Side chains at the interface of a minibinder and a sigma factor domain protein

The starting design is a 93-residue minibinder with four helices, set against an RNA polymerase sigma factor 70 region 4 type 2 domain-containing protein from Bacteroidota. All structures and changes in binding described here come from a prediction model, with no laboratory measurement.

The target sequence, which may be one domain of the protein: MHENLNDTELLQLLKQGSEEAFSQIYTRYWETMYRATFKRLQDPIKSKDIVQDIFMQLWMRRGELQIQNLAAYLNMATRNQVLKIFDKEERFTAIDELLLHLESPSMVSDAGIIRQELLQTYHALIARLTPSQQAIFKLRFEEDLSTVEIAQRMDISRKTVQNQLSTSLALLRSMLVSLIIFSTSTDIPN

The starting binder: MKIERLLEFYELLYHAFRRYLKGMNKEEVKEFLEEILDDEEFKEFQEEWERILEEERKAGEEEFKEVNNKKIKFYIALESFVKEKFKEFKEER

This is the structural model for those sequences.
Amino acid sequence: MHENLNDTELLQLLKQGSEEAFSQIYTRYWETMYRATFKRLQDPIKSKDIVQDIFMQLWMRRGELQIQNLAAYLNMATRNQVLKIFDKEERFTAIDELLLHLESPSMVSDAGIIRQELLQTYHALIARLTPSQQAIFKLRFEEDLSTVEIAQRMDISRKTVQNQLSTSLALLRSMLVSLIIFSTSTDIPN
Amino acid sequence: MKIERLLEFYELLYHAFRRYLKGMNKEEVKEFLEEILDDEEFKEFQEEWERILEEERKAGEEEFKEVNNKKIKFYIALESFVKEKFKEFKEER
């Protein structure tokens, strides 16, 4: 395949499910987007996450998006994600406000809604756990402690740690699957 | 690499799943998802996602592009798997 396919041609192939077209778009734009994001955030981890999320959304929503100019779309998506971080961190500027006027409705997509619902489901689970279950779960998945280390810190058996983790994880998975079933069966607009 | 990355798998599943559900009622959606979750090959997708997350946890800046590509290729494979299960589901109707 020639590397001289223009963006319009690549977008048409992407809409048809072409993995190769997506790879060419990614290669063409990822560094520019990373540098633009890093220039504003000065945070390599957040910058990588933003770039990754934008390309994942592009692939996931390839059949829904009405992109007239790929470079403009990617630039706008990058700026919107940076502005969301600045808004949370109270680093909002006048130029950032102007860029919000250029928002695309597709960038506030179903993907963002489901992500919020998944997080809310996780928080609902944590709120339902006993203090012991909460502590064990957080030590395992937020602090990355082994079951042995958790058992020692909490002065309980390793078996108890394992059983409580297994129970909590099974409940979490069930709640998340139920959310997915509900979300897909309600005719959520694309 | 905390709980948000674990939840990301379910977000990917949601998007792969919803693409092929046009015209299904609630019972069909539930039956279809249950067939996917019970499939032996689906367990392989769950294990692969966990491996990718571990690579991401260990990745430095020079490995970022490779890990990101693996996540994208993972989704493409997952979507293809769901599509094949959808075809089988409709044929058994």

Binder helix 1 lies along a largely hydrophobic target surface that includes L118, L119, L176 and I180, while helix 2 touches target V177, I181 and S185. Helix 4 runs across a second patch, around target F22, Y26, M56 and W59. Each round makes substitutions in the parent, the best design so far, and is judged against it.

1. What follows from I72→L in binder helix 4? The variant is less likely to bind, by the model. I72 rests against target F22, Y26 and M56, whereas the leucine variant has no reliable pose. The two side chains are equal in size, so this patch may depend on where the chain branches.

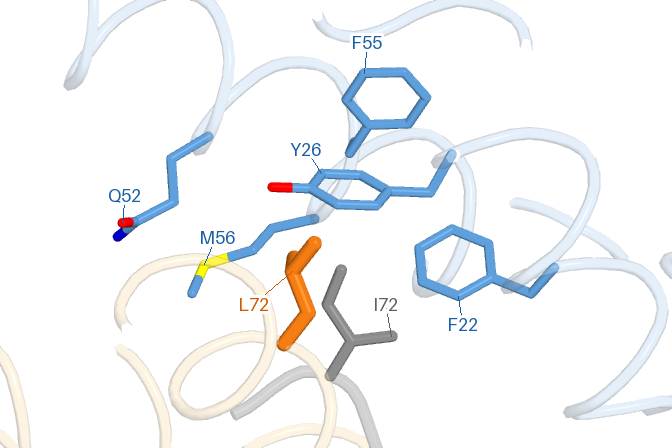
I72→L beside target F22, Y26, Q52, F55 and M56, with the old side chain gray, the new one orange and target residues blue. Dashes in these pictures mark polar contacts in a single prediction; some don't hold up in repeat predictions, and the text doesn't count them.

2. How does Y10→L in helix 1 fare? The predicted chance of binding falls sharply. Y10 covers target L118, L176 and I180, and with leucine the model cannot place the binder confidently. Leucine is hydrophobic too, but it probably lacks the reach and broad face of the ring.

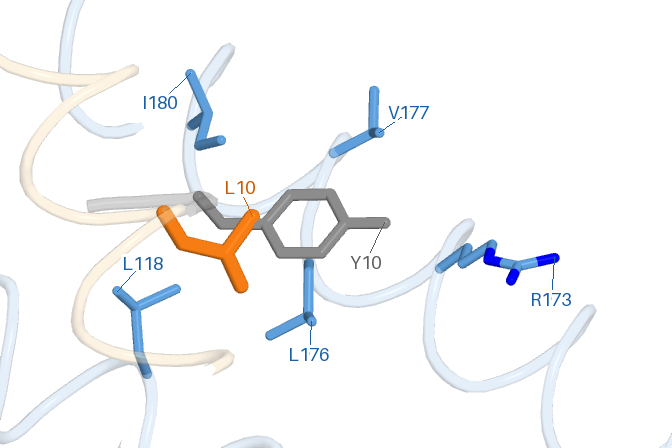
Y10→L, overlaid on the parent's pose, with target L118, R173, L176, V177 and I180.

3. What does E61→W do in helix 4? By the model, it makes binding less likely. E61 only grazes target K48, yet the tryptophan variant yields no dependable pose. A large, rigid ring may be hard to fit here, although there are no trustworthy new contacts to confirm this.

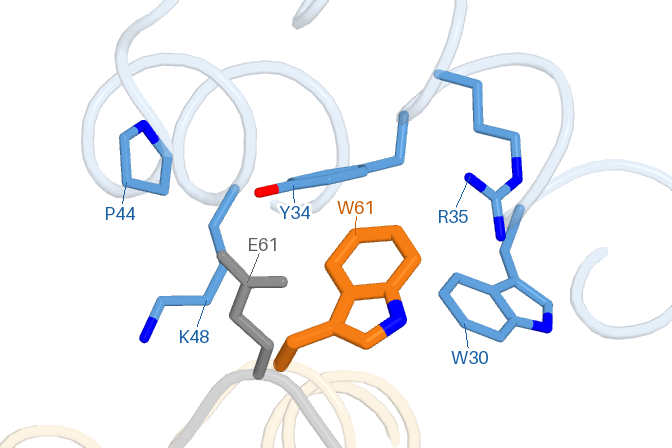
E61→W with target W30, Y34, R35, P44 and K48.

4. What comes of K2→L + L53→M? The pair is more likely to bind, by the model, and becomes the parent. K2 merely brushes target F141 and E142, while L2 packs against R140, F141 and D144 and forms backbone hydrogen bonds with the last two. Binder M1 and I3 gain contacts with target E142 and F141, though binder R5 loses its salt bridge to target D49. Position 53, in helix 3, has no lasting target contact before or after. The better-seated N-terminus is a plausible cause, but neither substitution is tested alone.

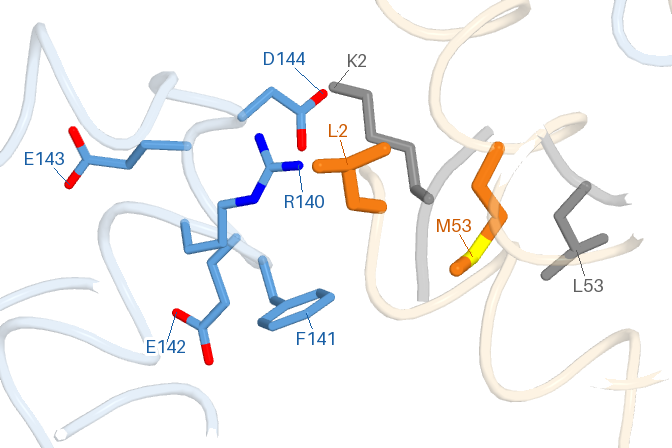
K2→L + L53→M, with target R140, F141, E142, E143 and D144.

5. What about L21→H, in the loop after helix 1? Binding becomes more likely in the model, so H21 is carried forward. Histidine meets the same target residues as leucine, T184 and I188, and its polar ring may suit this partly polar edge. Elsewhere, binder R19 hydrogen-bonds to the backbone of target M60 and binder E56 pairs with target K48. Binder V29 gains contact with target T184 as Y14 loses it.

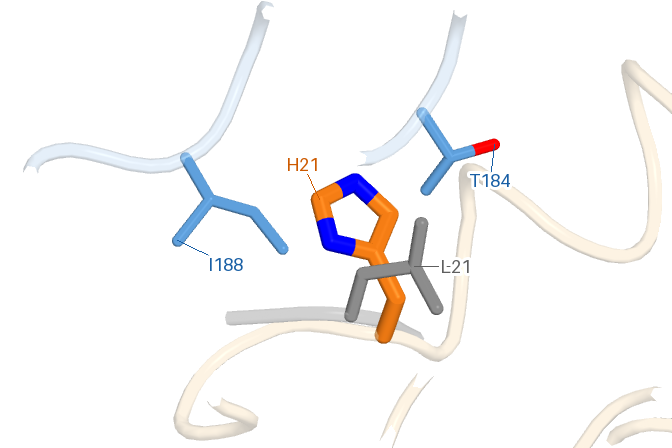
L21→H with target T184 and I188, the parent overlaid on the variant's pose.

6. Where does R19→L + E79→H lead? The model finds this variant less likely to bind. Binder R19 gives up its hydrogen bond to the target M60 backbone, and L19 finds no stable partner. Binder E79 had a hydrogen bond to target W59 and a salt bridge to R62, whereas H79 only skims A94 in a shifted pose. These polar links may help position the binder, an effect that seems to outweigh removing the like-charge pairing of R19 with target R62. Either substitution could be responsible.

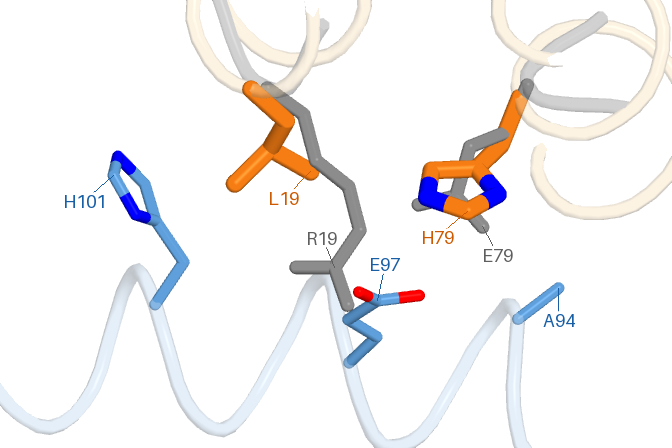
R19→L + E79→H with target A94, E97 and H101, the parent overlaid on the variant's pose.

7. How does E61→M compare with the parent? It is about as likely to bind, by the model, and is not kept. In this parent, E61 hydrogen-bonds to target Y34 and packs against Y34 and P44. M61 retains only P44. Taken with round 3, this suggests that a slim, flexible side chain matters more here than the charge or the hydrogen bond.

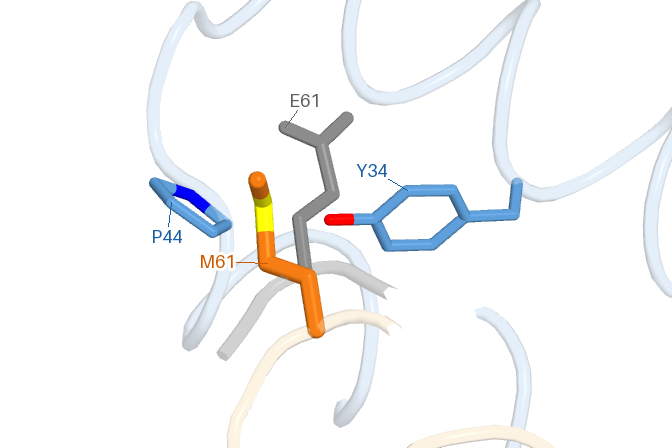
E61→M with target Y34 and P44.

8. What is the effect of M1→K + E11→M? The model rates binding far less likely. Binder position 1 touches target E142 either way. M11 packs against target I114, R115 and L118 just as E11 does, but being uncharged it cannot keep the salt bridge to R115. That loss is the most evident explanation, though a contribution from K1 cannot be excluded.

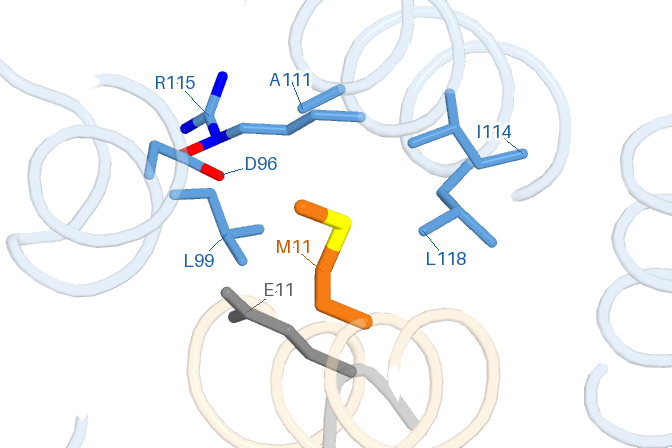
E11→M with target D96, L99, A111, I114, R115 and L118.

9. What happens with L12→M + I76→E? The variant is less likely to bind, according to the model. Binder L12 lies against target M56, and I76 against E19 and W59, but neither replacement holds a contact. A glutamate would be a poor partner for the tryptophan face and could repel target E19, although the two substitutions cannot be judged separately.

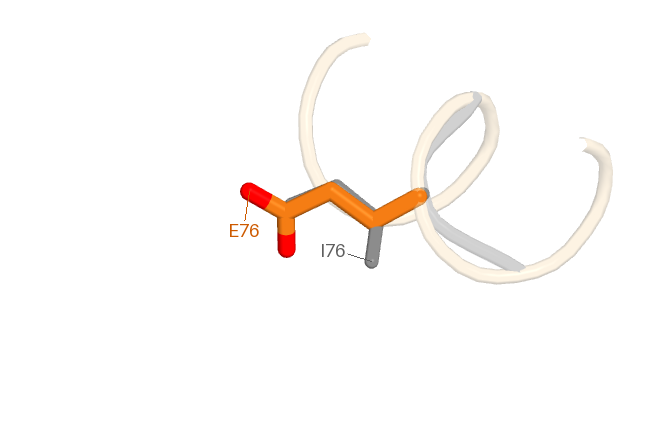
I76→E, the parent overlaid on the variant's pose, with no target residue near enough to draw.

10. And K26→T in helix 2? The modelled likelihood of binding is essentially unchanged, and the parent stays. K26 leans on target S185, while the shorter threonine just reaches I181 and S185. The lysine's contact apparently contributes little.

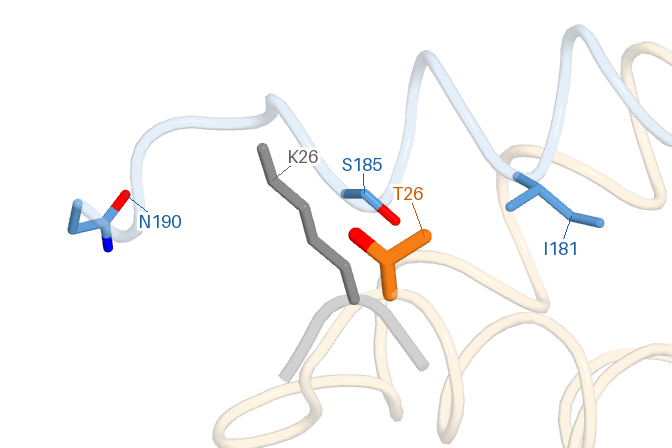
K26→T with target I181, S185 and N190.

11. How does the binder respond to R18→E + Y75→V? It becomes less likely to bind, by the model. R18 forms salt bridges with target D110 and D187, whereas E18 puts a negative charge near D187. Y75 spans target M56, W59 and M60, and the small valine has no consistent contact. Charge reversal and lost packing are both credible causes, with their shares unknown.

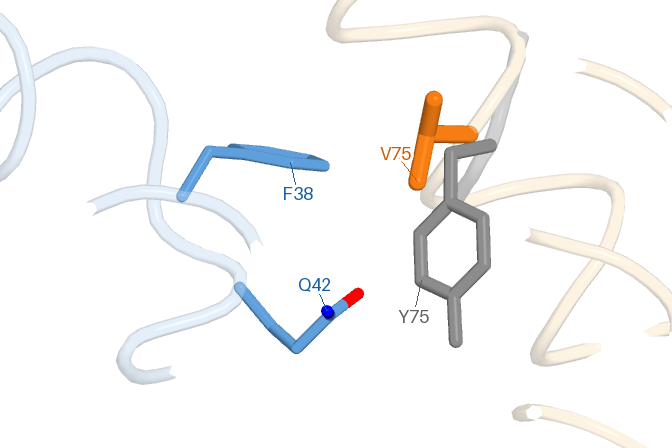
Y75→V with target F38 and Q42, the parent overlaid on the variant's pose.

12. What does L7→F bring to helix 1? Predicted binding becomes much less likely. L7 nestles among target L118, L119 and L176, and the phenylalanine variant has no convincing pose. The space between these leucines may be too tight for a ring.

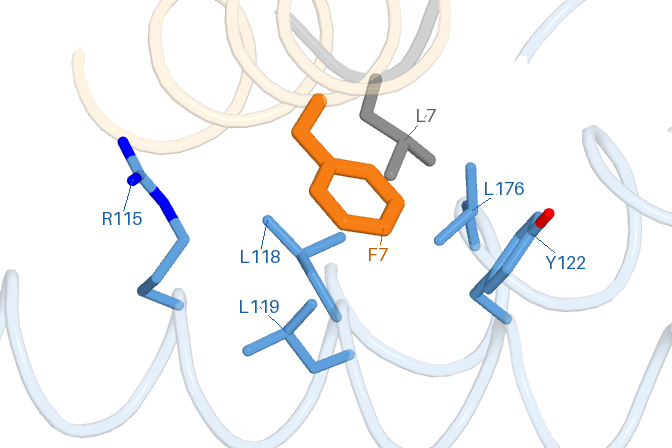
L7→F with target R115, L118, L119, Y122 and L176.

13. How does L6→P turn out? By the model, the binder is far less likely to bind, and its placement becomes uncertain. L6 has only a light contact with target L169 and L172, so the cause probably lies in the backbone. Proline lacks the amide hydrogen that a helix uses for bonding, and may distort the start of helix 1.

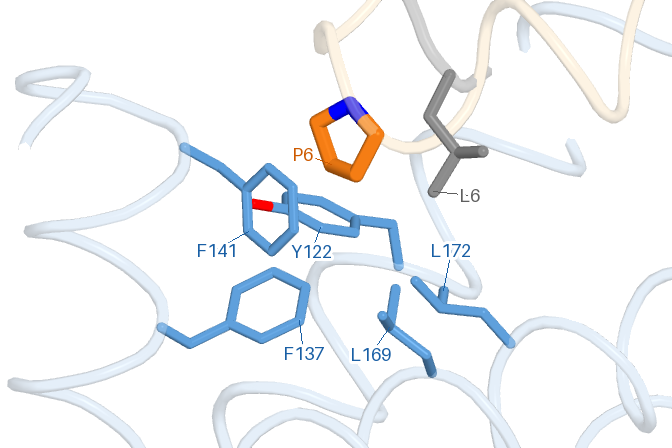
L6→P with target Y122, F137, F141, L169 and L172.

14. What results from H15→F, further along helix 1? The model's chance of binding goes down. H15 touches target M60 and A111, while F15 trades M60 for I114. Binder R19 also loses its hydrogen bond to the target M60 backbone. The larger, nonpolar ring may loosen the binder's hold around that residue.

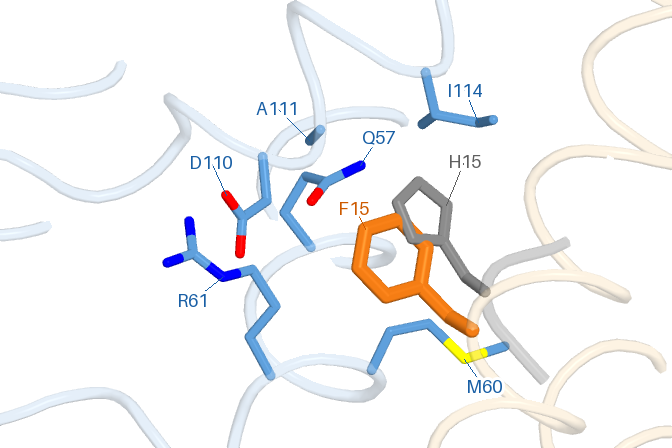
H15→F with target Q57, M60, R61, D110, A111 and I114.

15. What does N69→L change in helix 4? The variant is far more likely to bind, by the model, and becomes the parent. Both side chains pack on target Y26, and a backbone hydrogen bond to it persists. Nearby, binder I72 adds contacts with target Q52 and F55, and binder K71 no longer sits in a like-charge pairing with target K48. Leucine probably suits the aromatic ring better than a polar amide does, letting the helix settle more closely.

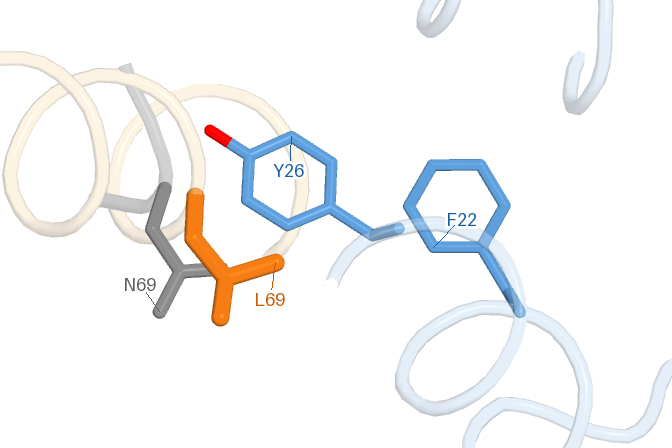
N69→L with target F22 and Y26.

The best design overall is that of round 15, carrying K2→L + L21→H + L53→M + N69→L. It has a confidently modelled interface and is predicted to be far more likely to bind than the start.

Its sequence: MLIERLLEFYELLYHAFRRYHKGMNKEEVKEFLEEILDDEEFKEFQEEWERIMEEERKAGEEEFKEVNLKKIKFYIALESFVKEKFKEFKEER

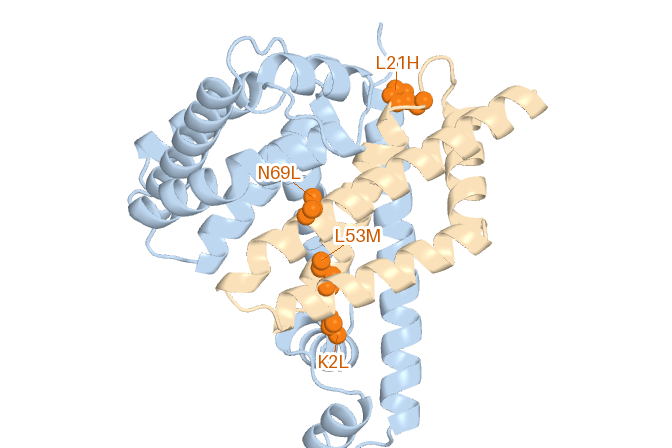
The final complex, with the target pale blue, the binder pale orange and the side chains that differ from the start as orange spheres.

On this target, the predictions favor well-fitted hydrophobic side chains on two binder helices. In helix 1, these are leucine at 7 among target L118, L119 and L176, and tyrosine at 10 against L176. In helix 4, they are leucine at 69 on target Y26 and isoleucine at 72 against F22, F55 and M56. Binder L2 by target F141, and Y75 and I76 by target W59, also look useful, though they are tested only in paired substitutions.

Around this packing, the model prefers histidines at binder positions 15 and 21. Paired substitutions also point toward keeping the polar links: binder E11 to target R115, R18 to D187, R19 to the M60 backbone, and E79 to W59 and R62. Binder position 26 tolerates threonine, and 61 tolerates methionine. The predictions argue against proline at 6, larger rings at 7, 15 or 61, and leucine at 10 or 72.